User: I'd like to learn what makes a nanobody better against one target, the TfoX N-terminal domain-containing protein, by going through changes to a starting design one mutant at a time. These are the sequences.
Target: MPAPLPDYVTHSVELLSPLGAVRILRMFGGFGLYVDDVFMALVANEQLYLKADDTTRGRFEAAGCRPFVYEGGSKTVTMSYWTAPDDALESPALMLPWARLAFEAGLRARAAKTRTKRPPTRGKSSS
Starting nanobody: DVQLVESGGGLVQPGGSLRLSCAASGDTSRIVAMGWYRQAPGKQRELVATIIDGEGPKYADSVKGRFTISRDNAKNTVYLQMNSLRPEDTAVYYCNAQKFGSGNSSYDYWGQGTLVTVSS

A model of the two together, with the target as the first chain:
């Protein structure tokens, strides 16, 4: 049987639930969260992190939020996920504006991937 | 439901390279992650690399910089390019796919595995 979800994951799901249907991807080192099939949050080190991009990062910075930091390696991946303000962790209503920013960043990321995909009408592989 | 077939394993010298392939067939709709795990004798299966829809690839620390995962969506195939192989990489490598069903958590599908041996 799969292990029960930790309380901090179920709390994160509750905080995001006013935005839409939340689905949980079990990941190495944590959990990924989709809302309405948009990947827009992760839970690592018992903390919820929301997706951000160049359009929204300034709002997280201005509110004193902290970015998710990978340890080790030469990769720079630290600016795509941020905490929410502490008061947003207390209720879904306070979380909702931040969850919307993350969802919008997720939609932009999905749209960027769609532009680089080959169209479905291109030739198919043969036998 | 979903069938996963690995290929590309074999015997290689330290410092060498191999490329693993995993082709998915059957009901491949709503696969949200594909990747590779490995199991060495006497050890638990561990994550090597995964590609997640809506996010970039993730790697175990022990393989970062040496292994590269990639995906060909037209063929429902994921690849693992393994460079600078070490004896510690010797294991059976299993393809994994994660799919959402009717519930709110993902579930796993597994291939049968392909053996990689790194030995002089």
């Amino acid at each position: 049987m799969p292990a029960p979800l930790p309380d901090y994951v179920t709390h994160s799901v509750e905080l995001l639930s006013p935005l839409g249907a939340v689905r949980i991807l079990r990941m190495f080192g944590g959990f990924g969260l989709y809302v309405d099939d948009v990947f827009m949050a992760l839970v690592a080190n018992e903390q919820l992190y929301l997706k951000a991009d160049d359009t929204t990062r300034g709002r997280f910075e201005a509110a004193g939020c902290r970015p998710f930091v990978y340890e080790g390696g030469s990769k720079t991946v630290t600016m795509s996920y941020w905490t929410a303000p502490d008061d947003a962790l207390e209720s879904p209503a306070l979380m909702l504006p931040w969850a919307r920013l993350a969802f919008e960043a997720g939609l932009r990321a999905r749209a960027a991937k769609t532009r680089t995909k080959r169209p479905p009408t291109r030739g198919k592989s043969s036998s | 439901d979903v069938q996963l077939v690995e290929s590309g394993g074999g015997l290689v010298q330290p410092g060498g390279s191999l490329r693993l392939s995993c082709a998915a067939s059957g009901d491949t709709s709503r696969i949200v992650a594909m990747g590779w795990y490995r199991q060495a004798p006497g050890k638990q299966r561990e994550l090597v690399a995964t590609i997640i829809d809506g996010e970039g690839p993730k790697y175990a620390d022990s393989v970062k910089g040496r292994f590269t995962i990639s995906r060909d969506n037209a063929k429902n195939t994921v690849y693992l390019q393994m460079n600078s192989l070490r004896p510690e990489d010797t294991a059976v490598y299993y393809c994994n796919a994660q799919k959402f069903g009717s519930g709110n958590s993902s579930y796993d599908y597994w291939g049968q595995g392909t053996l990689v041996t790194v030995s002089s």
How does this design sit before anything changes?

Expert: Mostly through its third binding loop, CDR3, which runs along the target strand from Val22 to Met27. The binder's Asn104 and Ser106 each pair backbone to backbone with the target's Ile24, while the binder's Phe100 nestles among target residues Arg23, Ile24, Leu25 and Tyr34. In CDR2, the binder's Ile52 covers the target's Leu25, Met27 and Phe39, and its Glu55 forms a salt bridge with the target's Lys51. One awkward spot is the binder's Arg30, close to the target's Arg23, which carries the same charge. Keep in mind that the structures are models, and that whether each swap helps or hurts binding is also a computed call, with no measurement behind it.

User: Take a mutant with two swaps: valine in place of Ile52 and alanine in place of Gly103. What happens?

Expert: Ile52, in CDR2, fills a greasy patch made by the target's Leu25, Met27 and Phe39. Gly103, in CDR3, only brushes the target's Arg23. Predicted binding is weaker, so the incumbent stays. Val52 still reaches the same three target residues, and Ala103 even gains a backbone hydrogen bond to Arg23. The losses are next door: the binder's Phe100 leaves the target's Ile24, and Ser106 loses its pairing with Ile24 and its contact with Leu25. The contacts don't say which swap disturbs these neighbours.

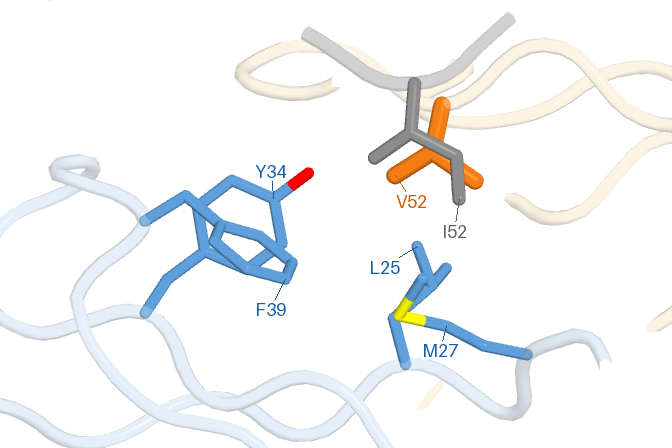
Valine in place of Ile52, near target residues Leu25, Met27, Tyr34 and Phe39, with the old side chain in gray, the new one in orange and the target's residues in blue. Each close-up shows one of several predicted models, with close polar atoms joined by dashes; the discussion ignores those that don't recur across predictions.

User: Next, arginine in place of Lys58, together with phenylalanine in place of Gly103?

Expert: Lys58, at the end of CDR2, makes only slight contact with the target's Met27, and Gly103 has the same light touch on Arg23 as before. This mutant is predicted to bind more weakly, and the incumbent holds. The model finds no placement it trusts, so there are no new contacts to read. Phenylalanine is far larger than glycine and may not fit in this close-lying loop, but the two swaps came together, so that is only a guess.

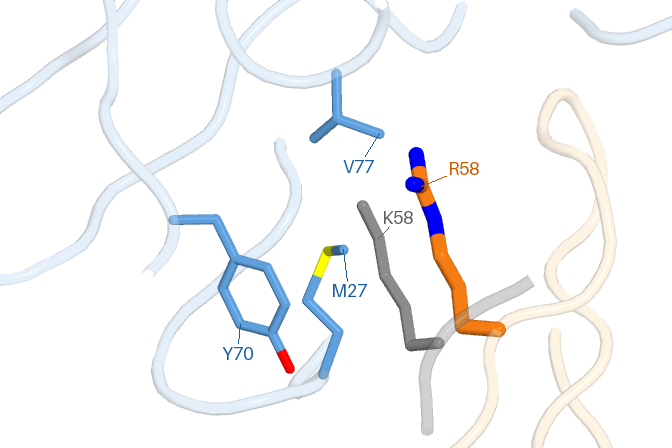
Arginine in place of Lys58, with target residues Met27, Tyr70 and Val77.

User: What about isoleucine in place of Gln98 and valine in place of Ser106?

Expert: Both are CDR3 residues on the central strand. Gln98 lies against the target's Leu25, and its side chain hydrogen-bonds to the backbone of Arg26. Ser106 pairs with Ile24 through its backbone and touches Leu25. The predicted loss is large, and the incumbent is unchanged. No reliable pose emerges. One likely factor is that isoleucine's side chain cannot form the hydrogen bond that Gln98 gives, though the valine could be just as much to blame.

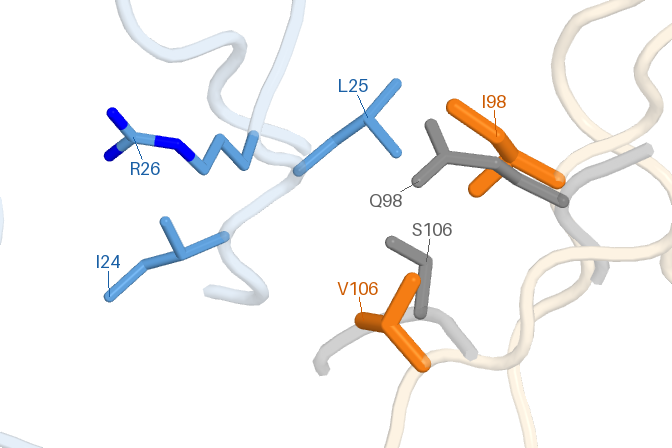
Isoleucine in place of Gln98 and valine in place of Ser106, with target residues Ile24, Leu25 and Arg26.

User: Now a single swap, glutamine in place of Glu55?

Expert: Glu55 is a busy CDR2 residue. It lies against the target's Phe39 and Tyr81, bridges to Lys51, hydrogen-bonds to Tyr81, and reaches the target's Lys113 through its backbone. With glutamine there, predicted affinity is much lower, and the incumbent stays. The model can't place this mutant with confidence. Glutamine is about the same size but uncharged, so it probably gives up the salt bridge and gains no greasy surface in exchange.

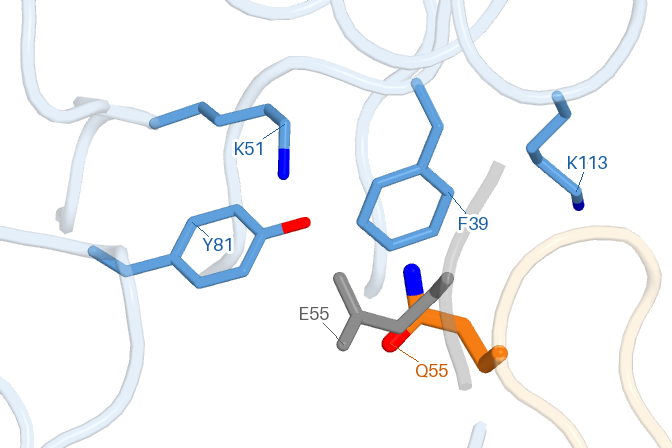
Glutamine in place of Glu55, with target residues Phe39, Lys51, Tyr81 and Lys113.

User: And leucine in place of Lys58, on its own?

Expert: Lys58 has only that marginal contact with the target's Met27 to lose. Predicted affinity is essentially unchanged, so the incumbent keeps its lysine. Leu58 now rests against the target's Phe28. Greasy meets greasy there, but the contact seems too minor to shift the balance.

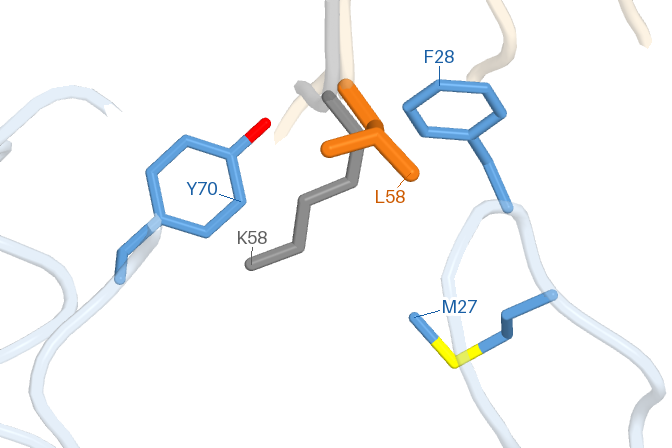
Leucine in place of Lys58, with target residues Met27, Phe28 and Tyr70.

User: Suppose the same leucine in place of Lys58 comes with isoleucine in place of Asn104?

Expert: Asn104 is the CDR3 residue whose backbone pairs with the target's Ile24; its side chain adds no listed contact. The pair is predicted to bind more tightly, and this mutant becomes the incumbent, carrying Leu58 and Ile104. Ile104 keeps the backbone pairing and adds greasy contact with the target's Val13 and Ile24. Since Leu58 by itself made no difference, the gain probably comes from position 104 or from the two together.

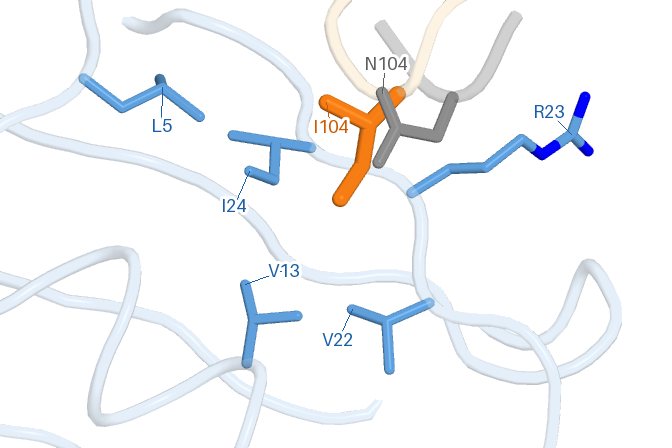
Isoleucine in place of Asn104, with target residues Leu5, Val13, Val22, Arg23 and Ile24.

User: From that new incumbent, try aspartate in place of Glu55 and isoleucine in place of Ser106.

Expert: Glu55 still has its contacts with the target's Phe39, Lys51, Tyr81 and Lys113. Ser106 pairs with Ile24, touches Leu25, and now also hydrogen-bonds through its side chain to the backbone of Arg26. Predicted binding is far weaker, and the incumbent remains. Again the model offers no dependable pose. Aspartate keeps the charge but is shorter, so it may not reach as far, while isoleucine loses serine's side-chain hydrogen bond. The two effects can't be separated.

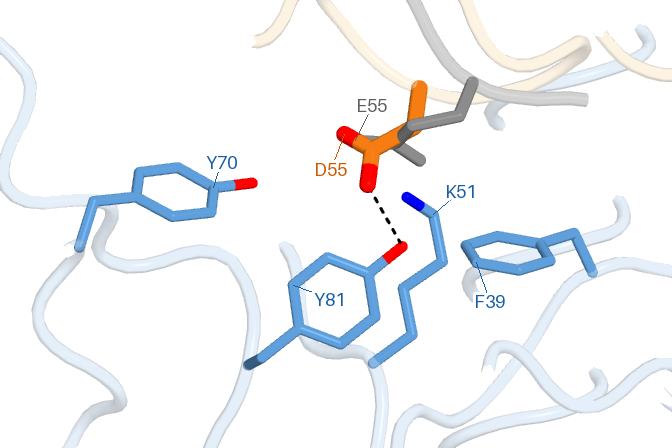
Aspartate in place of Glu55, with target residues Phe39, Lys51, Tyr70 and Tyr81.

User: Three CDR3 swaps at once: arginine in place of Gly101, arginine in place of Ile104 and glutamate in place of Ser105?

Expert: Gly101 has no steady contact with the target. Ile104 covers Val13 and Ile24, and Ser105 lightly grazes Leu5, Ile24 and Arg26. Predicted affinity increases, and all three swaps are carried forward. Arg104 keeps the backbone pairing and its contact with the target's Ile24, Arg101 makes a backbone hydrogen bond to Arg23, and Glu105 touches Leu5 and Ile24 while bridging to Arg26. That new pairing of opposite charges is a plausible contributor, but the trio can't be split.

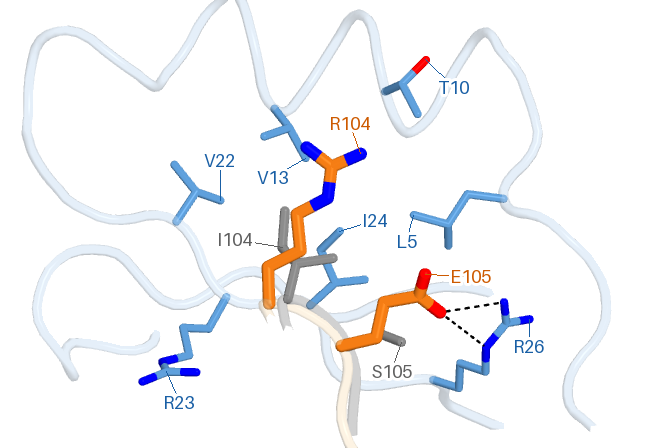
Arginine in place of Ile104 and glutamate in place of Ser105, with target residues Leu5, Thr10, Val13, Val22, Arg23, Ile24 and Arg26.

User: Then arginine in place of Glu105, reversing the charge?

Expert: Glu105 has that salt bridge with the target's Arg26, plus contact with Leu5 and Ile24. Even so, there is a predicted gain, and Arg105 joins the incumbent. It lies along the target's Pro2 and Leu5, and its side chain hydrogen-bonds to the backbone of Ala3. The target's Arg26 isn't left alone: the binder's Asp108 now bridges to it, Tyr37 hydrogen-bonds to it and Gln98 touches it. As this is a single swap, the gain belongs to it, perhaps because the long side chain reaches a new patch while Arg26 finds another acidic partner.

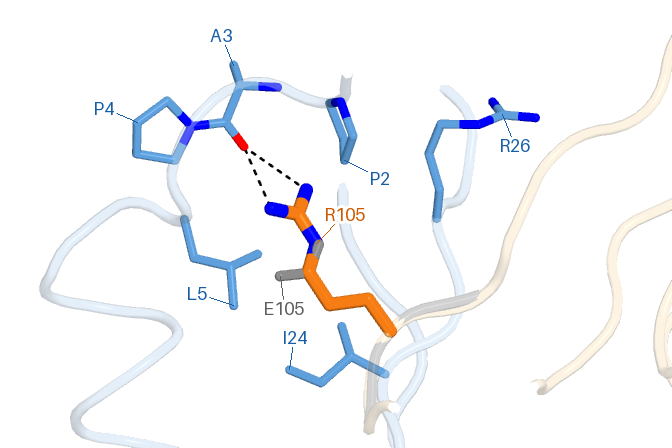
Arginine in place of Glu105, with target residues Pro2, Ala3, Pro4, Leu5, Ile24 and Arg26.

User: Next, valine in place of Asp53 and tyrosine in place of Arg104?

Expert: Asp53, in CDR2, hydrogen-bonds to the target's Tyr34 through its backbone. Arg104 lies over Val13 and Ile24 and pairs with Ile24. This mutant is predicted to bind much more weakly, so the incumbent stands. The model gives no pose worth reading. Either swap could be responsible, and the contacts don't explain the size of the drop.

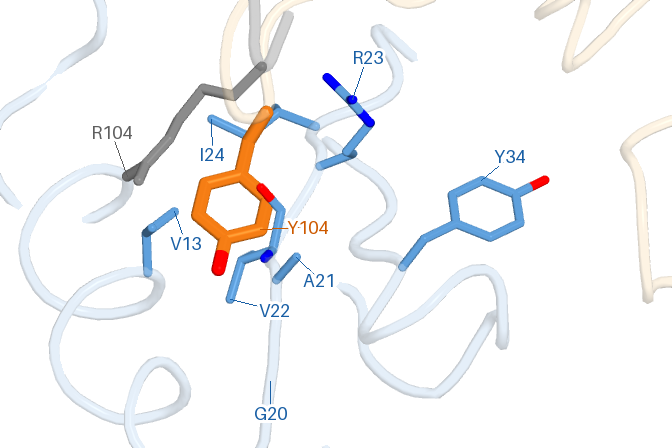
Tyrosine in place of Arg104, laid onto the earlier design's pose, with target residues Val13, Gly20, Ala21, Val22, Arg23, Ile24 and Tyr34.

User: What if asparagine goes in place of Arg104, with phenylalanine in place of Ser106?

Expert: Arg104 has the contacts just described, and Ser106 pairs with the target's Ile24, hydrogen-bonds to the backbone of Ile24 and Arg26, and touches Leu25. Predicted affinity decreases sharply, leaving the incumbent as it was. No trustworthy pose comes out. Phenylalanine is much bulkier than serine and probably crowds this tight stretch, though the shorter asparagine may also cost something.

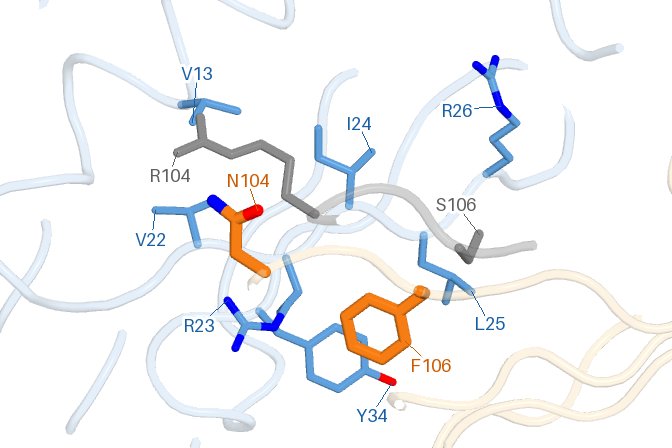
Asparagine in place of Arg104 and phenylalanine in place of Ser106, with target residues Val13, Val22, Arg23, Ile24, Leu25, Arg26 and Tyr34.

User: Can Ser106 alone be tested, with arginine in its place?

Expert: It can, and the contacts at stake are the same ones with Ile24, Leu25 and Arg26. A large loss is predicted, and the incumbent keeps Ser106. Here the binder settles in a different pose, with Arg106 against the target's Val69 and hydrogen-bonded to that residue's backbone. No other swap clouds the result: arginine is probably too big for a place that suits a small serine.

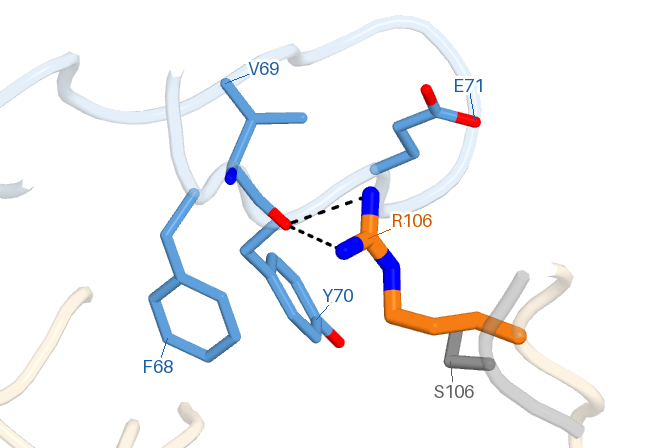
Arginine in place of Ser106, with the old binder laid onto the new pose, near target residues Phe68, Val69, Tyr70 and Glu71.

User: Back to CDR2: leucine in place of Glu55, along with glycine in place of Arg101?

Expert: Glu55 still has its salt bridge with the target's Lys51 and its other contacts, while Arg101 has only a faint touch on Arg23. Predicted binding is stronger, and both swaps enter the incumbent. Leu55 stays against the target's Phe39 and Tyr81 but gives up the bridge and the hydrogen bonds; Gly101 makes a backbone hydrogen bond to Arg23. Leucine may repay the lost charge with a better greasy fit, which glutamine could not offer, but the return to glycine may share the credit.

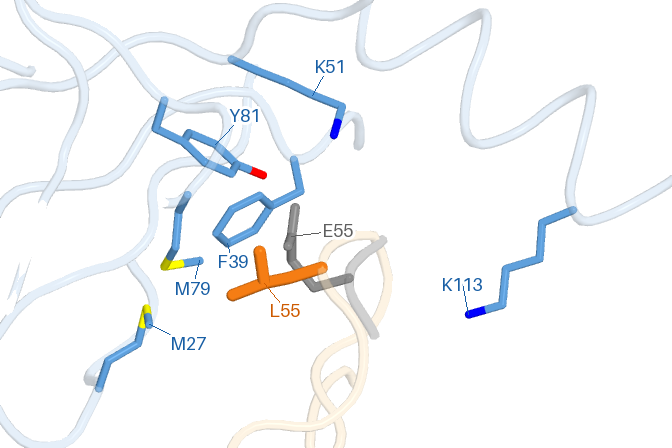
Leucine in place of Glu55, with target residues Met27, Phe39, Lys51, Met79, Tyr81 and Lys113.

User: Another triple: threonine in place of Ile52, lysine in place of Gly54 and arginine in place of Phe100?

Expert: Ile52 covers the target's Leu25, Met27 and Phe39. Gly54 skims Phe39, Lys51 and Tyr81, and Phe100 sits among Arg23, Ile24, Leu25 and Tyr34. Predicted binding is far weaker, with no change to the incumbent. The model reaches no confident placement. Two greasy residues are replaced by polar ones, and the new positive charges fall near the target's Arg23 and Lys51, so some repulsion is likely. How the blame divides is unknown.

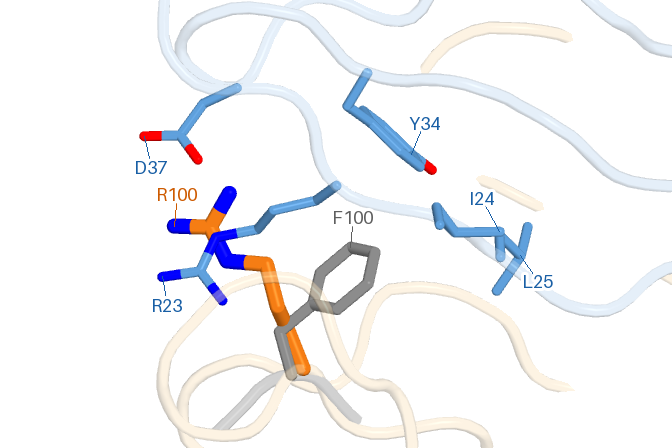
Arginine in place of Phe100, laid onto the earlier design's pose, with target residues Arg23, Ile24, Leu25, Tyr34 and Asp37.

User: And valine in place of Ile52 with methionine in place of Asp53?

Expert: Ile52 has its usual greasy trio, and Asp53 its backbone hydrogen bond to the target's Tyr34. Predicted affinity is much lower, and the incumbent stays put. Oddly, both new residues keep those contacts. What disappears is elsewhere: Arg104's contact with the target's Ile24, and Asp108's bridge to Arg26. The contacts don't show why these swaps would cause that.

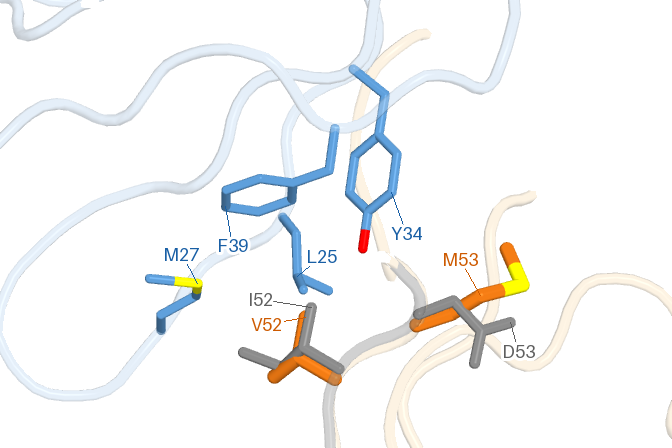
Valine in place of Ile52 and methionine in place of Asp53, with target residues Leu25, Met27, Tyr34 and Phe39.

User: How about arginine in place of Leu58 and tryptophan in place of Arg105?

Expert: Leu58 makes little contact beyond a graze of the target's Met27. Arg105 holds Pro2 and Leu5 and hydrogen-bonds to the backbone of Ala3. The mutant is predicted to bind much more weakly, so the incumbent is kept. The binder shifts: Arg58 moves against the target's Tyr70, and Trp105 touches Leu5 and Ile24. The binder's Asp61 loses Gly72, and Asp108 loses its bridge to Arg26. Tryptophan is bulky and lacks arginine's charge, which may matter, but the swaps are not separated.

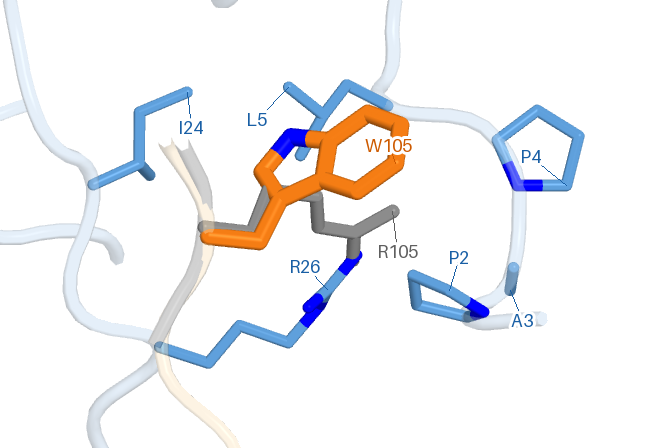
Tryptophan in place of Arg105, with target residues Pro2, Ala3, Pro4, Leu5, Ile24 and Arg26.

User: And glutamine in place of Arg105 with valine in place of Ser106?

Expert: Arg105 has its hold on Pro2, Ala3 and Leu5, and Ser106 its links to Ile24, Leu25 and Arg26. There is a large predicted loss, and the incumbent is retained. The pose moves, and both new residues make only fleeting contact. The binder's Arg30 gains a salt bridge with the target's Asp37, Val32 reaches Leu25 and Lys64 meets Gly73, but Gln98 loses its hydrogen bond to Arg26, Phe100 leaves Ile24 and Asp61 leaves Gly72. Glutamine is shorter than arginine and uncharged, so it likely can't replace that hold.

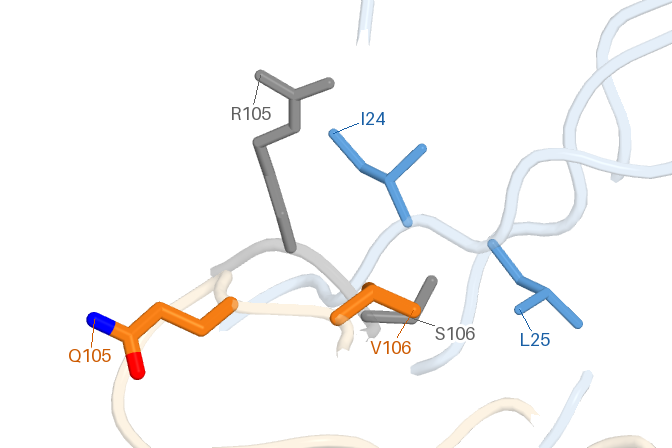
Glutamine in place of Arg105 and valine in place of Ser106, with the old binder laid onto the new pose, near target residues Ile24 and Leu25.

User: So which design ends up best, and how does it differ from the start?

Expert: The best is the mutant that brought in Leu55 and Gly101. Against the starting design it has leucine in place of Glu55, leucine in place of Lys58, arginine in place of Asn104 and arginine in place of Ser105. Its predicted affinity is far higher than the start's, and its modelled interface is confident.
Final design: DVQLVESGGGLVQPGGSLRLSCAASGDTSRIVAMGWYRQAPGKQRELVATIIDGLGPLYADSVKGRFTISRDNAKNTVYLQMNSLRPEDTAVYYCNAQKFGSGRRSYDYWGQGTLVTVSS

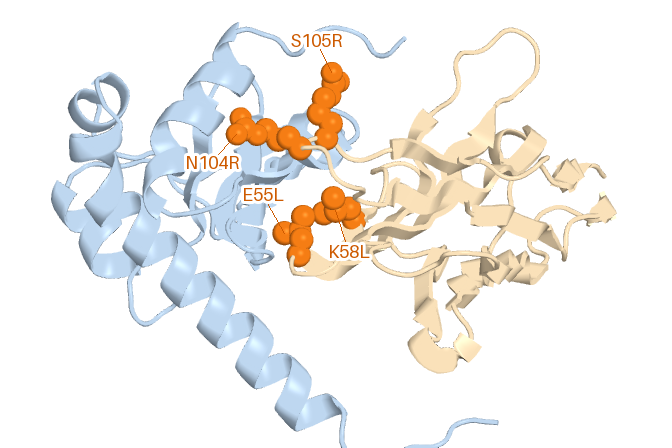
The whole final complex, with the target in pale blue, the binder in pale orange and the side chains that differ from the start as orange spheres.

User: What does this target want from a binder, then?

Expert: The predictions favor a CDR3 that lies along the target's strand around Ile24, with small Ser106 at its heart. Every replacement tried there, whether valine, isoleucine, phenylalanine or arginine, comes with a large predicted loss, and arginine shows it alone. Position 104 favors a side chain that covers the target's Val13 and Ile24: isoleucine and then arginine arrive with gains, while tyrosine and asparagine arrive with losses, always alongside other swaps. Position 105 favors a long, positively charged arginine reaching Pro2, Ala3 and Leu5, the clearest single gain.

In CDR2, keep Ile52 on the greasy patch of Leu25, Met27 and Phe39, and leave Asp53 alone, though their swaps were never tested singly. At position 55, leucine against Phe39 and Tyr81 looks best, glutamine alone is poor, and aspartate is poor in company. Position 58 is forgiving of leucine. Gln98 and Phe100 make central contacts and fare badly when replaced, but only in combinations. Glycine at 103 also looks safer than alanine or phenylalanine, with the same doubt, and position 101 shows no clear preference.

Above all, the predictions advise against bulk at Ser106 and against judging a swap by its own contacts alone, since several losses show up in its neighbours.